Nanobody mutations against a putative addiction module antidote protein from Pseudomonadota

Target sequence: MKKEKFSRLDPAEFLETEEEMRLYLQITLEENGIKSFQRALGTVARARGMNELAEKTGLGRQNLYKALTEEANPKIETISKVVEALGMKLTVSA

Starting nanobody, numbered sequentially along the chain: QVQLVESGGGLVQAGGSLTLSCVASGRTDVIRVMGWFRQAPGKEREFVAAISTSGGSTNYADSVKGRFTISRDDAKNTVYLQMNSLKPEETAVYYCAAAVPHGPSDSSHEYHYWGQGTQVTVSS

Predicted structure:
């Protein structure tokens, strides 16, 4: 299920509220870029429950784990589905 | 949105001590973790220590446990790194970092804001 990580502390254990998850995703995208955002989506997915996210997106759990890493190159449609399943929207601003 | 300014670096003899400071300004209400990383010439940036702004939870690299202490001044949005019994191999640029809602991670990828660094040189 969960992939082995290098960090001794799993960031998912420190995300408890919807607002915390939203801020983490927003700030990560703004400050650290799209690859870090992909990893952060994986972190939030683990915090919320990978089974629920797989069900809402219609994607397999293993596919979600693979797609939501810094090294992956998922389609934008996959990212959009995950963001929407988390109850959020992708937006652009100037 | 958040600016981090380090101070306290300098030259010190082996076995000596230094205290680094990092002051956060701007939208500091979103910051949950502050910490320190360091980078020696020709090496990758490595974790030193981090502290959560709530609850005071800390994390230290194994190489500095017992010698370095991270602490926080609640009123000043400032973290300190007390470095004792310094070794020449700890010569590096030390970077302050801050993160939005995470525990005191040892992974630089989880930090959102970075200072410009302060040089610490430990002579033998």
């Amino acid at each position: 299920m969960k992939k082995e990580k290098f960090s001794r502390l799993d960031p998912a254990e420190f995300l408890e509220t919807e607002e915390e998850m939203r801020l983490y995703l927003q700030i990560t995208l703004e400050e650290n870029g799209i690859k870090s955002f992909q990893r952060a989506l994986g972190t939030v997915a683990r915090a919320r429950g990978m089974n629920e996210l797989a069900e809402k997106t219609g994607l397999g759990r293993q596919n979600l784990y693979k797609a939501l890493t810094e090294e992956a190159n998922p389609k934008i449609e996959t990212i959009s589905k995950v963001v929407e399943a988390l109850g959020m929207k992708l937006t652009v601003s100037a | 949105q958040v600016q981090l300014v380090e101070s306290g670096g300098g030259l010190v003899q082996a076995g000596g001590s230094l205290t680094l400071s990092c002051v956060a300004s701007g939208r500091t209400d979103v910051i949950r973790v502050m910490g320190w990383f360091r980078q020696a010439p020709g090496k990758e940036r490595e974790f030193v220590a981090a502290i959560s702004t709530s609850g005071g939870s800390t994390n230290y690299a194994d190489s500095v446990k017992g010698r370095f202490t991270i602490s926080r001044d609640d009123a000043k949005n400032t973290v300190y790194l007390q470095m004792n019994s310094l070794k020449p191999e700890e010569t590096a640029v030390y970077y302050c970092a801050a993160a939005v809602p995470h525990g005191p991670s040892d992974s630089s990828h989880e930090y959102h804001y970075w200072g410009q660094g302060t040089q610490v040189t430990v002579s033998s």

All structures and binding outcomes here come from computation, not from measurement.

Round 1. The binder receives P101->I + H102->R + P104->L, all in its CDR3 loop. Beforehand, P101 rests against target E20 and Y24, H102 against P11 and Y24, and P104 against L9. The modelled interface deteriorates sharply. No reliable pose emerges, so contacts cannot explain the loss. Removing both prolines may loosen the loop, but no single mutation can be blamed.

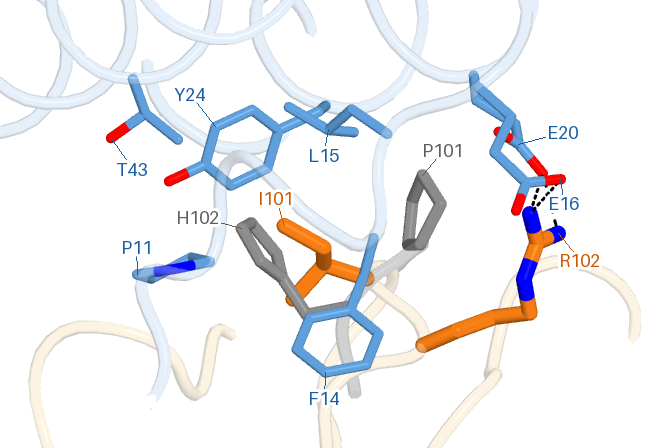
P101->I and H102->R near target P11, E20 and Y24, with old side chains gray, new ones orange and target residues blue. Throughout, dashed lines are the polar contacts of just the one model drawn; the text follows the consensus of the predictions, so the two can differ.

Round 2. The starting sequence takes H102->F + E110->T + Y113->E in CDR3. H102 touches target P11 and Y24, and Y113 lies against target I27 and E31. E110 meets target P11, hydrogen-bonds to Y24 and forms a salt bridge with R39. By the model, this variant is far less likely to bind. It cannot be placed with confidence. Losing the salt bridge and putting an acid near target E31 are both plausible costs.

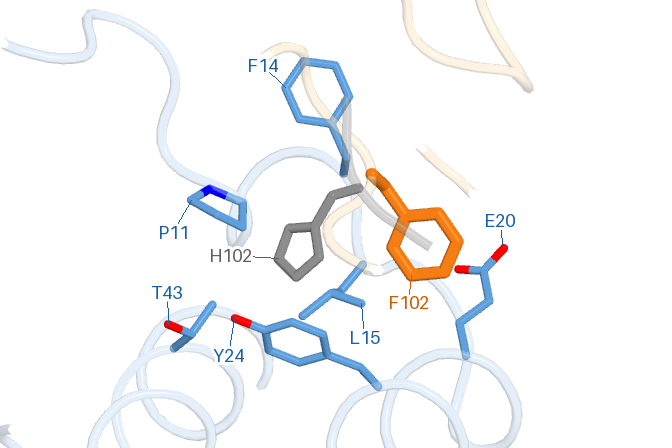
H102->F among target P11, F14, E20 and Y24.

Round 3. H109->R changes a CDR3 histidine that has backbone hydrogen bonds with target N32 and R39 and a hydrogen bond to E70. The modelled interface improves, and this becomes the parent sequence. The arginine loses the N32 bond, keeps the R39 bond, lies against R39 and forms a salt bridge with E70. The added packing and charge pairing probably outweigh its closeness to the positive charges of target R8 and R39.

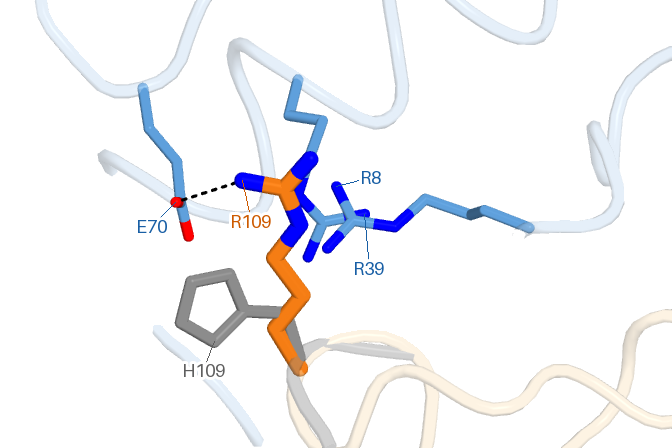
H109->R with target R8, R39 and E70.

Round 4. D106->Y replaces a CDR3 aspartate that now sits against target R8. The mutant is less likely to bind, by the model, and is set aside. Tyrosine reaches target L9 as well as R8, but the extra surface apparently does not make up for losing a negative charge beside an arginine.

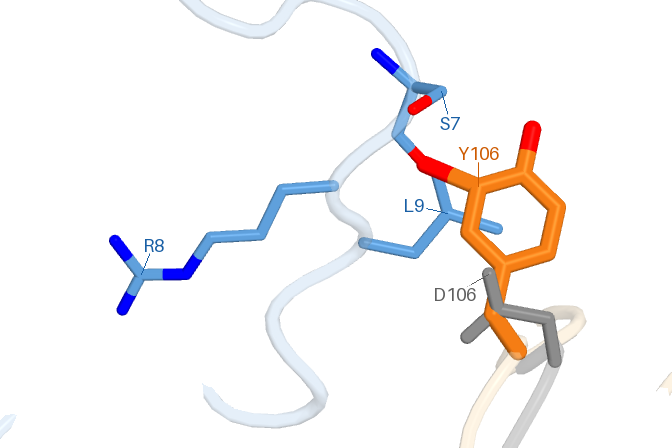
D106->Y beside target S7, R8 and L9.

Round 5. The mutations are G55->S + G103->L + H112->N. G55, in CDR2, has no lasting target contact. In CDR3, G103 grazes target L9 and F14, while H112 nestles among target Y24, I27, T28 and E31 and hydrogen-bonds to T28. The modelled interface deteriorates. S55 stays unengaged, and L103 covers target L9, P11 and F14. N112 touches target I27 and bonds to T28 and N32, but gives up Y24 and E31. Binder N59, P101 and H102 gain contacts with target F6, L15 and F14 respectively, while binder P104 leaves L9 and Y111 loses its backbone bond to N32. The missing histidine ring may be the main cost, though it is not tested alone.

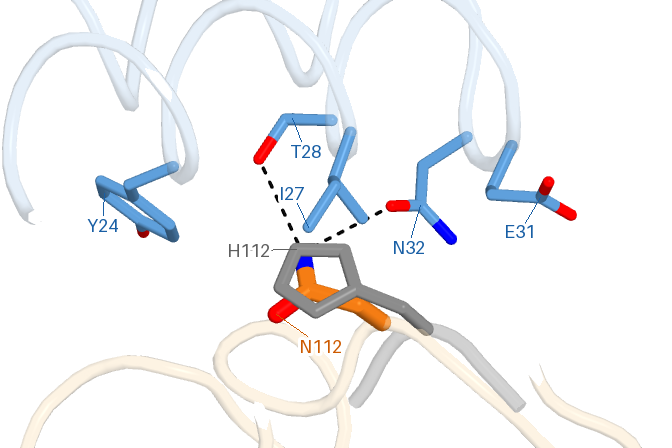
H112->N with target Y24, I27, T28, E31 and N32.

Round 6. The parent sequence takes R32->K + R109->H + H112->N. Binder R32, in CDR1, forms a salt bridge with target E20, R109 engages target R39 and E70, and H112 sits on the target helix around T28. The model makes binding much less likely. K32 has no stable partner, and H109 holds target R39 but not E70. N112 repeats its round 5 contacts, and binder Y111 again loses its bond to target N32. Together these losses seem to outweigh new contacts from binder P101 to target P11 and L15.

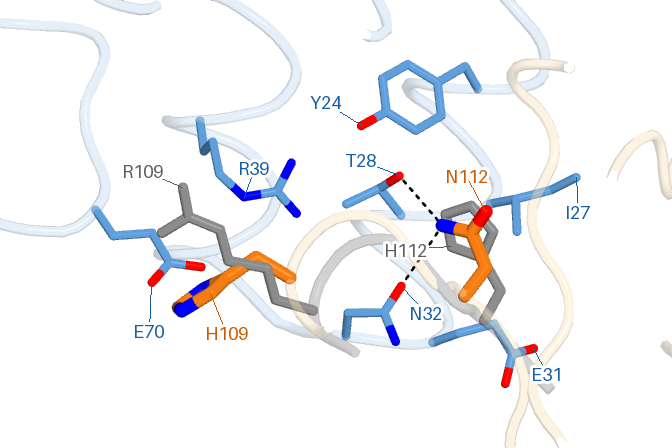
H112->N and R109->H near target T28, N32, R39 and E70.

Round 7. D106->H alters the aspartate lying against target R8. The modelled interface deteriorates, so the parent sequence stands. Histidine contacts target F6 instead of R8. Taken with round 4, this suggests that a small acid suits this positively charged spot better than a ring does.

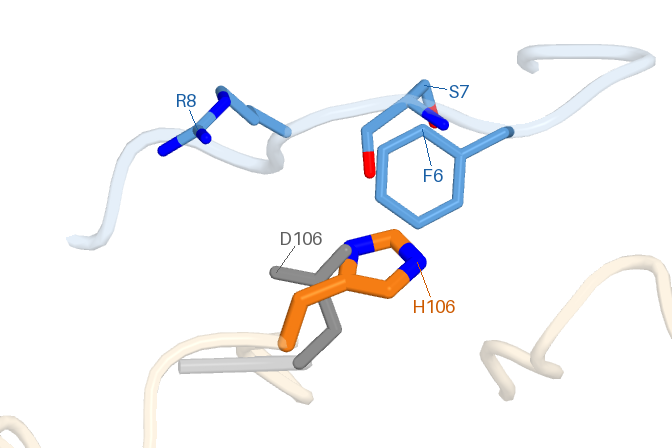
D106->H beside target F6, S7 and R8.

Round 8. R32->K + G103->L + R109->H changes the arginines paired with target E20 and E70, along with the glycine that skims target L9 and F14. This combination is less likely to bind, by the model. L103 again covers target L9, P11 and F14, and H109 lies against target R39 with backbone bonds to it and N32. Both salt bridges are gone, however, and the leucine's packing appears insufficient to compensate.

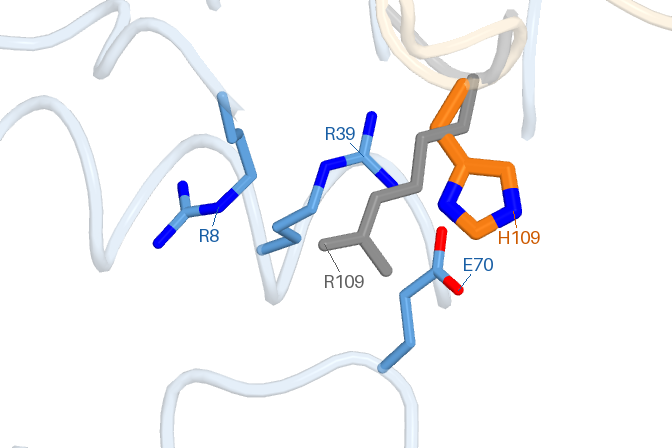
R109->H with target R8, R39 and E70.

Round 9. H102->W enlarges a residue that, in the present parent sequence, only brushes target F14. The modelled interface deteriorates. Tryptophan presses against target F14 and E20 and hydrogen-bonds to E20. These added contacts do not explain the decline, though the bulky ring may be hard for the loop to accommodate.

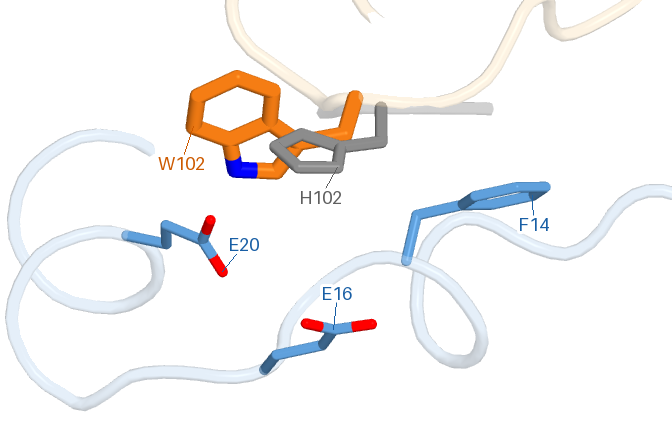
H102->W near target F14, E16 and E20.

Round 10. H102->L + G103->I + P104->Y rewrites a continuous stretch of CDR3. H102 lightly touches target F14, G103 grazes L9 and F14, and P104 rests on L9. Binding becomes far less likely, by the model. There is no dependable pose to interpret. As in round 1, binder H102 and P104 change together, which may disturb the loop's shape.

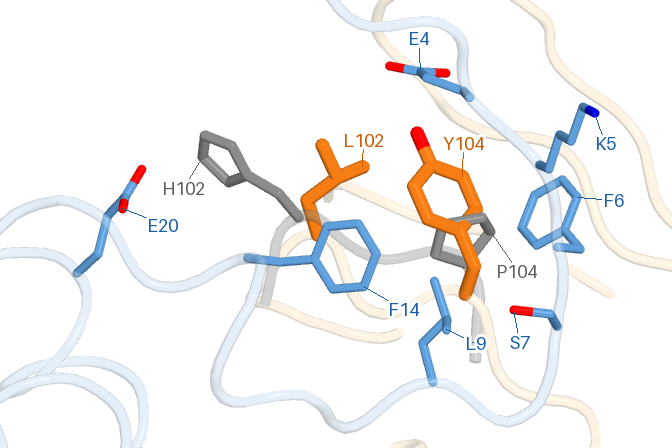
H102->L and P104->Y with target F6, L9, F14 and E20.

Round 11. G103->F puts an aromatic ring where glycine hardly reaches target L9 and F14. The modelled interface is essentially unchanged, and the mutation is not kept. Phenylalanine lies against target P11 and F14. There seems to be room for a large nonpolar side chain here, although filling it brings no clear gain by itself.

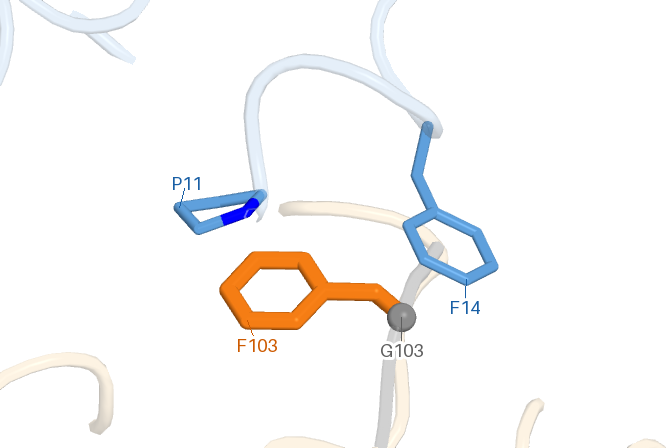
G103->F beside target P11 and F14.

Round 12. R109->K exchanges the arginine that lies along target R39 and pairs with E70 for another basic residue. By the model, binding is about as likely as before, and arginine stays. Lysine preserves the backbone bond to target R39 and the salt bridge with E70, while binder N59 picks up target L9. Either long, positive side chain can apparently serve here.

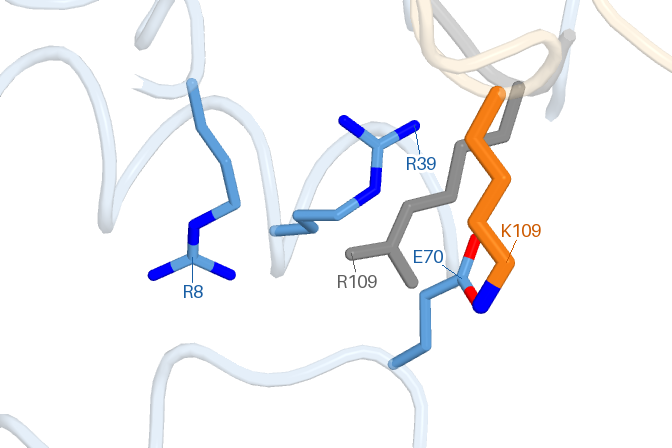
R109->K with target R8, R39 and E70.

Round 13. The mutations are P101->V + S105->G + R109->S. P101 and S105 make only glancing contact with target Y24 and L9 respectively, and R109 engages target R39 and E70. The modelled interface holds about level, so the parent sequence is retained. In a shifted pose, V101 meets target P11, L15 and Y24, and G105 grazes F6. S109 hydrogen-bonds to target N32, R39 and E70. Binder E110 gains packing against target R39, while binder P104 leaves L9. The new packing and hydrogen bonds may offset the lost salt bridge.

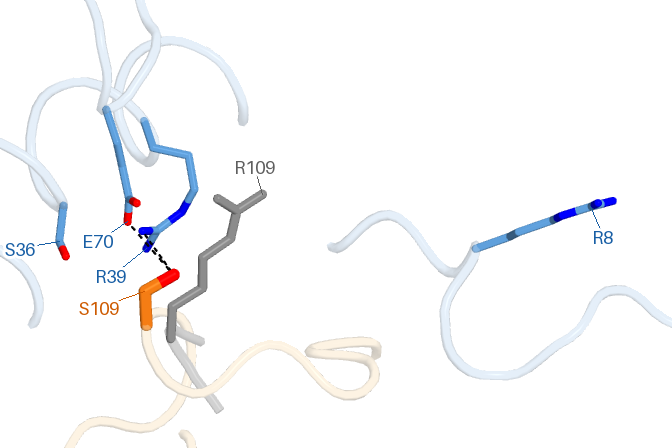
R109->S near target R8, S36, R39 and E70.

Round 14. P104->R replaces the proline resting on target L9. A large deterioration of the modelled interface follows. The pose moves, and the new arginine ends up against target R8, positive charge beside positive charge. Repulsion and the loss of proline's backbone constraint could both contribute.

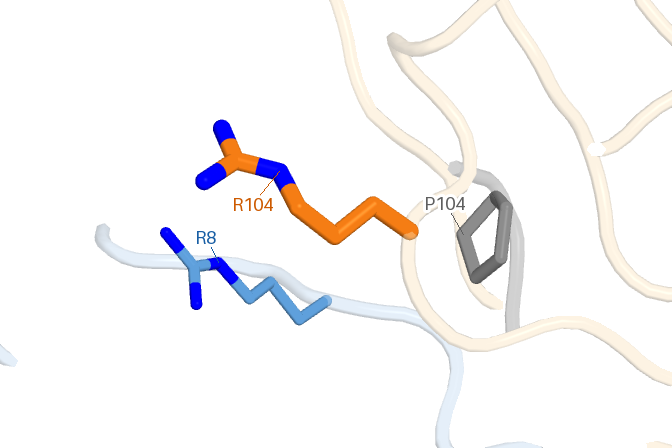
P104->R beside target R8, with the old binder overlaid on the new pose.

Round 15. The parent sequence takes R32->K + P101->I + G103->L. Binder R32 pairs with target E20, P101 just reaches Y24, and G103 skims L9 and F14. The variant is more likely to bind, by the model, and becomes the parent sequence. I101 settles against target F14, L15 and Y24, and L103 against L9, P11 and F14. K32 makes no lasting contact, binder P104 leaves target L9, and binder R109 loses its salt bridge with target E70. Covering this nonpolar patch probably repays those losses. Round 8 also has K32 and L103, but it differs at both 101 and 109, so isoleucine cannot take sole credit.

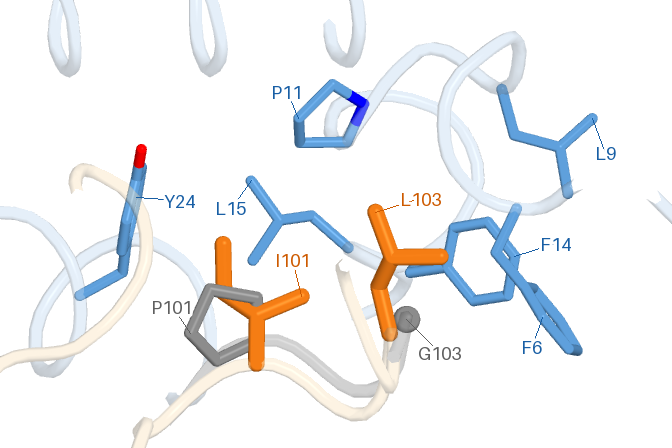
P101->I and G103->L among target L9, P11, F14, L15 and Y24.

Round 16. The mutations are L103->A + R109->E + H112->Q. L103 covers target L9, P11 and F14, R109 lies along R39, and H112 contacts Y24, I27, T28 and E31. The modelled interface deteriorates. A103 reaches only target F14. E109 keeps the R39 contacts but brings its negative charge near target E70. Q112 touches target I27 and forms a backbone bond with N32, while binder Y111 loses its own. Reduced packing and charge repulsion may share the blame.

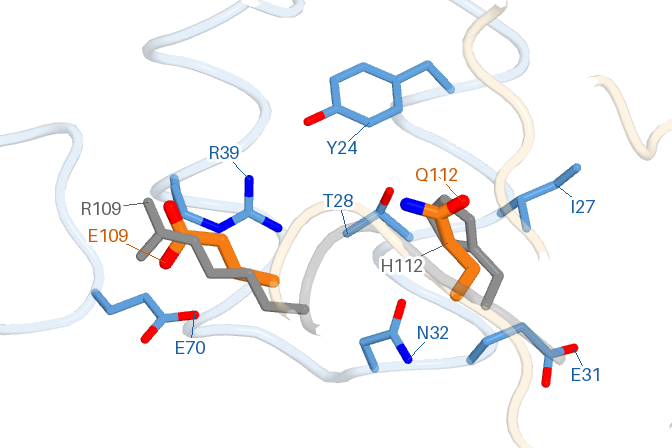
H112->Q and R109->E near target I27, N32, R39 and E70.

Round 17. I101->V + H112->S + Y113->R alters both ends of the contacting loop. I101 lies against target F14, L15 and Y24, H112 sits on the helix around T28, and Y113 leans on I27 and E31. The model finds this variant much less likely to bind. With no trustworthy pose, the cause is uncertain, but removing both rings from the target helix is a reasonable suspect.

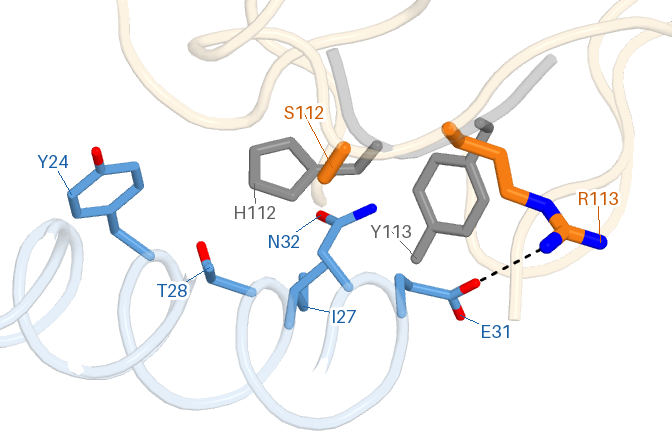
H112->S and Y113->R with target Y24, I27, T28, E31 and N32.

Round 18. Y113->L changes only the tyrosine that leans on target I27 and E31. The modelled interface deteriorates severely. Leucine keeps E31 but misses I27. Binder H112 also slips off target E31 and gains a backbone bond to N32, while binder Y111 loses its bond there. The tyrosine thus seems to position its neighbors as well as provide packing.

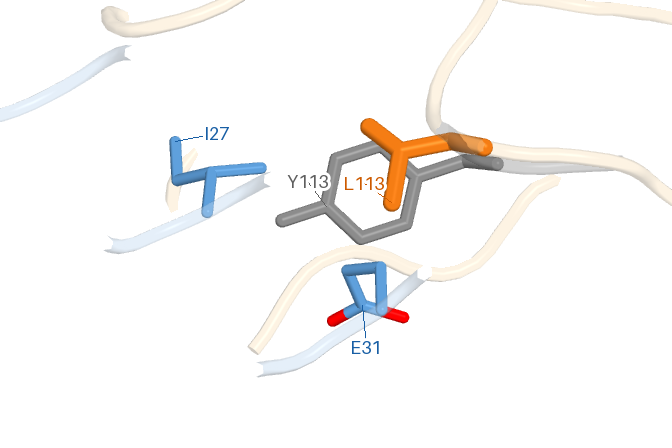
Y113->L beside target I27 and E31.

Round 19. H112->Y enlarges the ring that sits among target Y24, I27, T28 and E31 and hydrogen-bonds to T28. By the model, the mutant is far less likely to bind. Tyrosine retains target Y24 and the T28 bond and reaches N32, but loses I27 and E31. Binder R109 no longer lies against target R39, binder Y111 loses its bond to N32, and binder Y113 leaves I27. Since smaller replacements also appear only in poorer designs, histidine's particular size and shape probably matter.

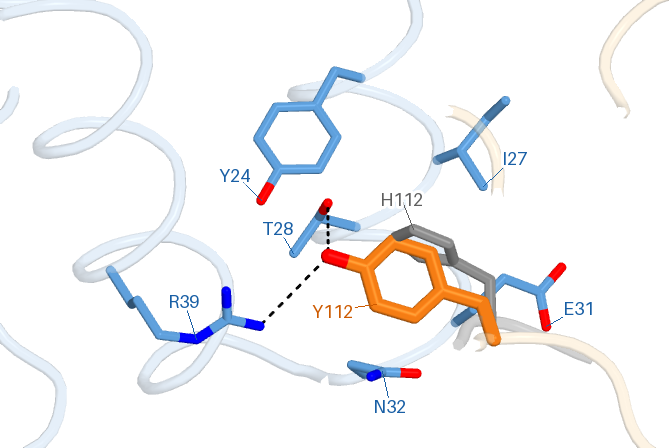
H112->Y with target Y24, I27, T28, E31, N32 and R39.

The best design is the parent sequence from round 15, carrying R32->K + P101->I + G103->L + H109->R. By the model it is far more likely to bind than the starting nanobody, and its interface is predicted with moderate confidence.

Final sequence: QVQLVESGGGLVQAGGSLTLSCVASGRTDVIKVMGWFRQAPGKEREFVAAISTSGGSTNYADSVKGRFTISRDDAKNTVYLQMNSLKPEETAVYYCAAAVIHLPSDSSREYHYWGQGTQVTVSS

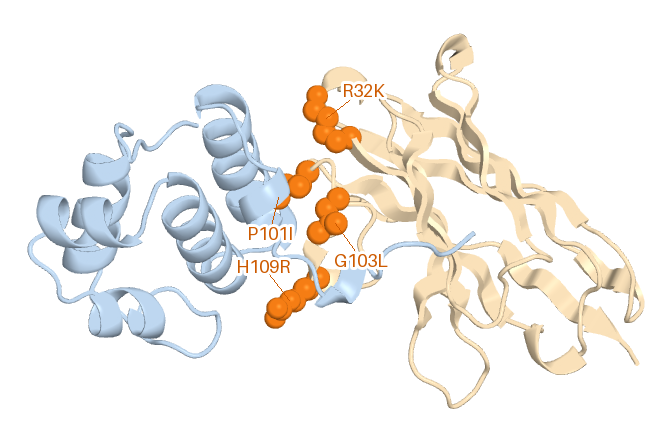
The whole final complex, with the target pale blue, the binder pale orange and side chains that differ from the start as orange spheres.

The predictions favor a binder whose CDR3 covers the target's nonpolar surface while fitting closely against the helical stretch from Y24 to N32. Branched hydrophobic side chains at binder 101 and 103, here isoleucine and leucine together, span target L9, P11, F14, L15 and Y24. Binder V100 adds packing against target Y24 and I27, and V30 in CDR1 also meets I27, though neither valine is varied. Along the helix, the preferred binder residues are histidine at 112, hydrogen-bonded to target T28, and tyrosine at 113, with binder Y111 keeping its backbone bond to target N32.

Among the polar contacts, the predictions favor arginine or lysine over histidine at binder 109, with serine tolerated in one combination. The backbone bond from that position to target R39 persists, whereas the E70 salt bridge is absent from the final model. Aspartate is preferred at binder 106, and binder E110 retains its salt bridge with target R39, although it is never changed alone. Binder K32 is carried along with no demonstrated benefit.

The predictions argue against replacing binder H112 or Y113, putting tryptophan at 102, trading the acid at 106 for a ring, or exchanging the proline at 104 for a positive charge beside target R8.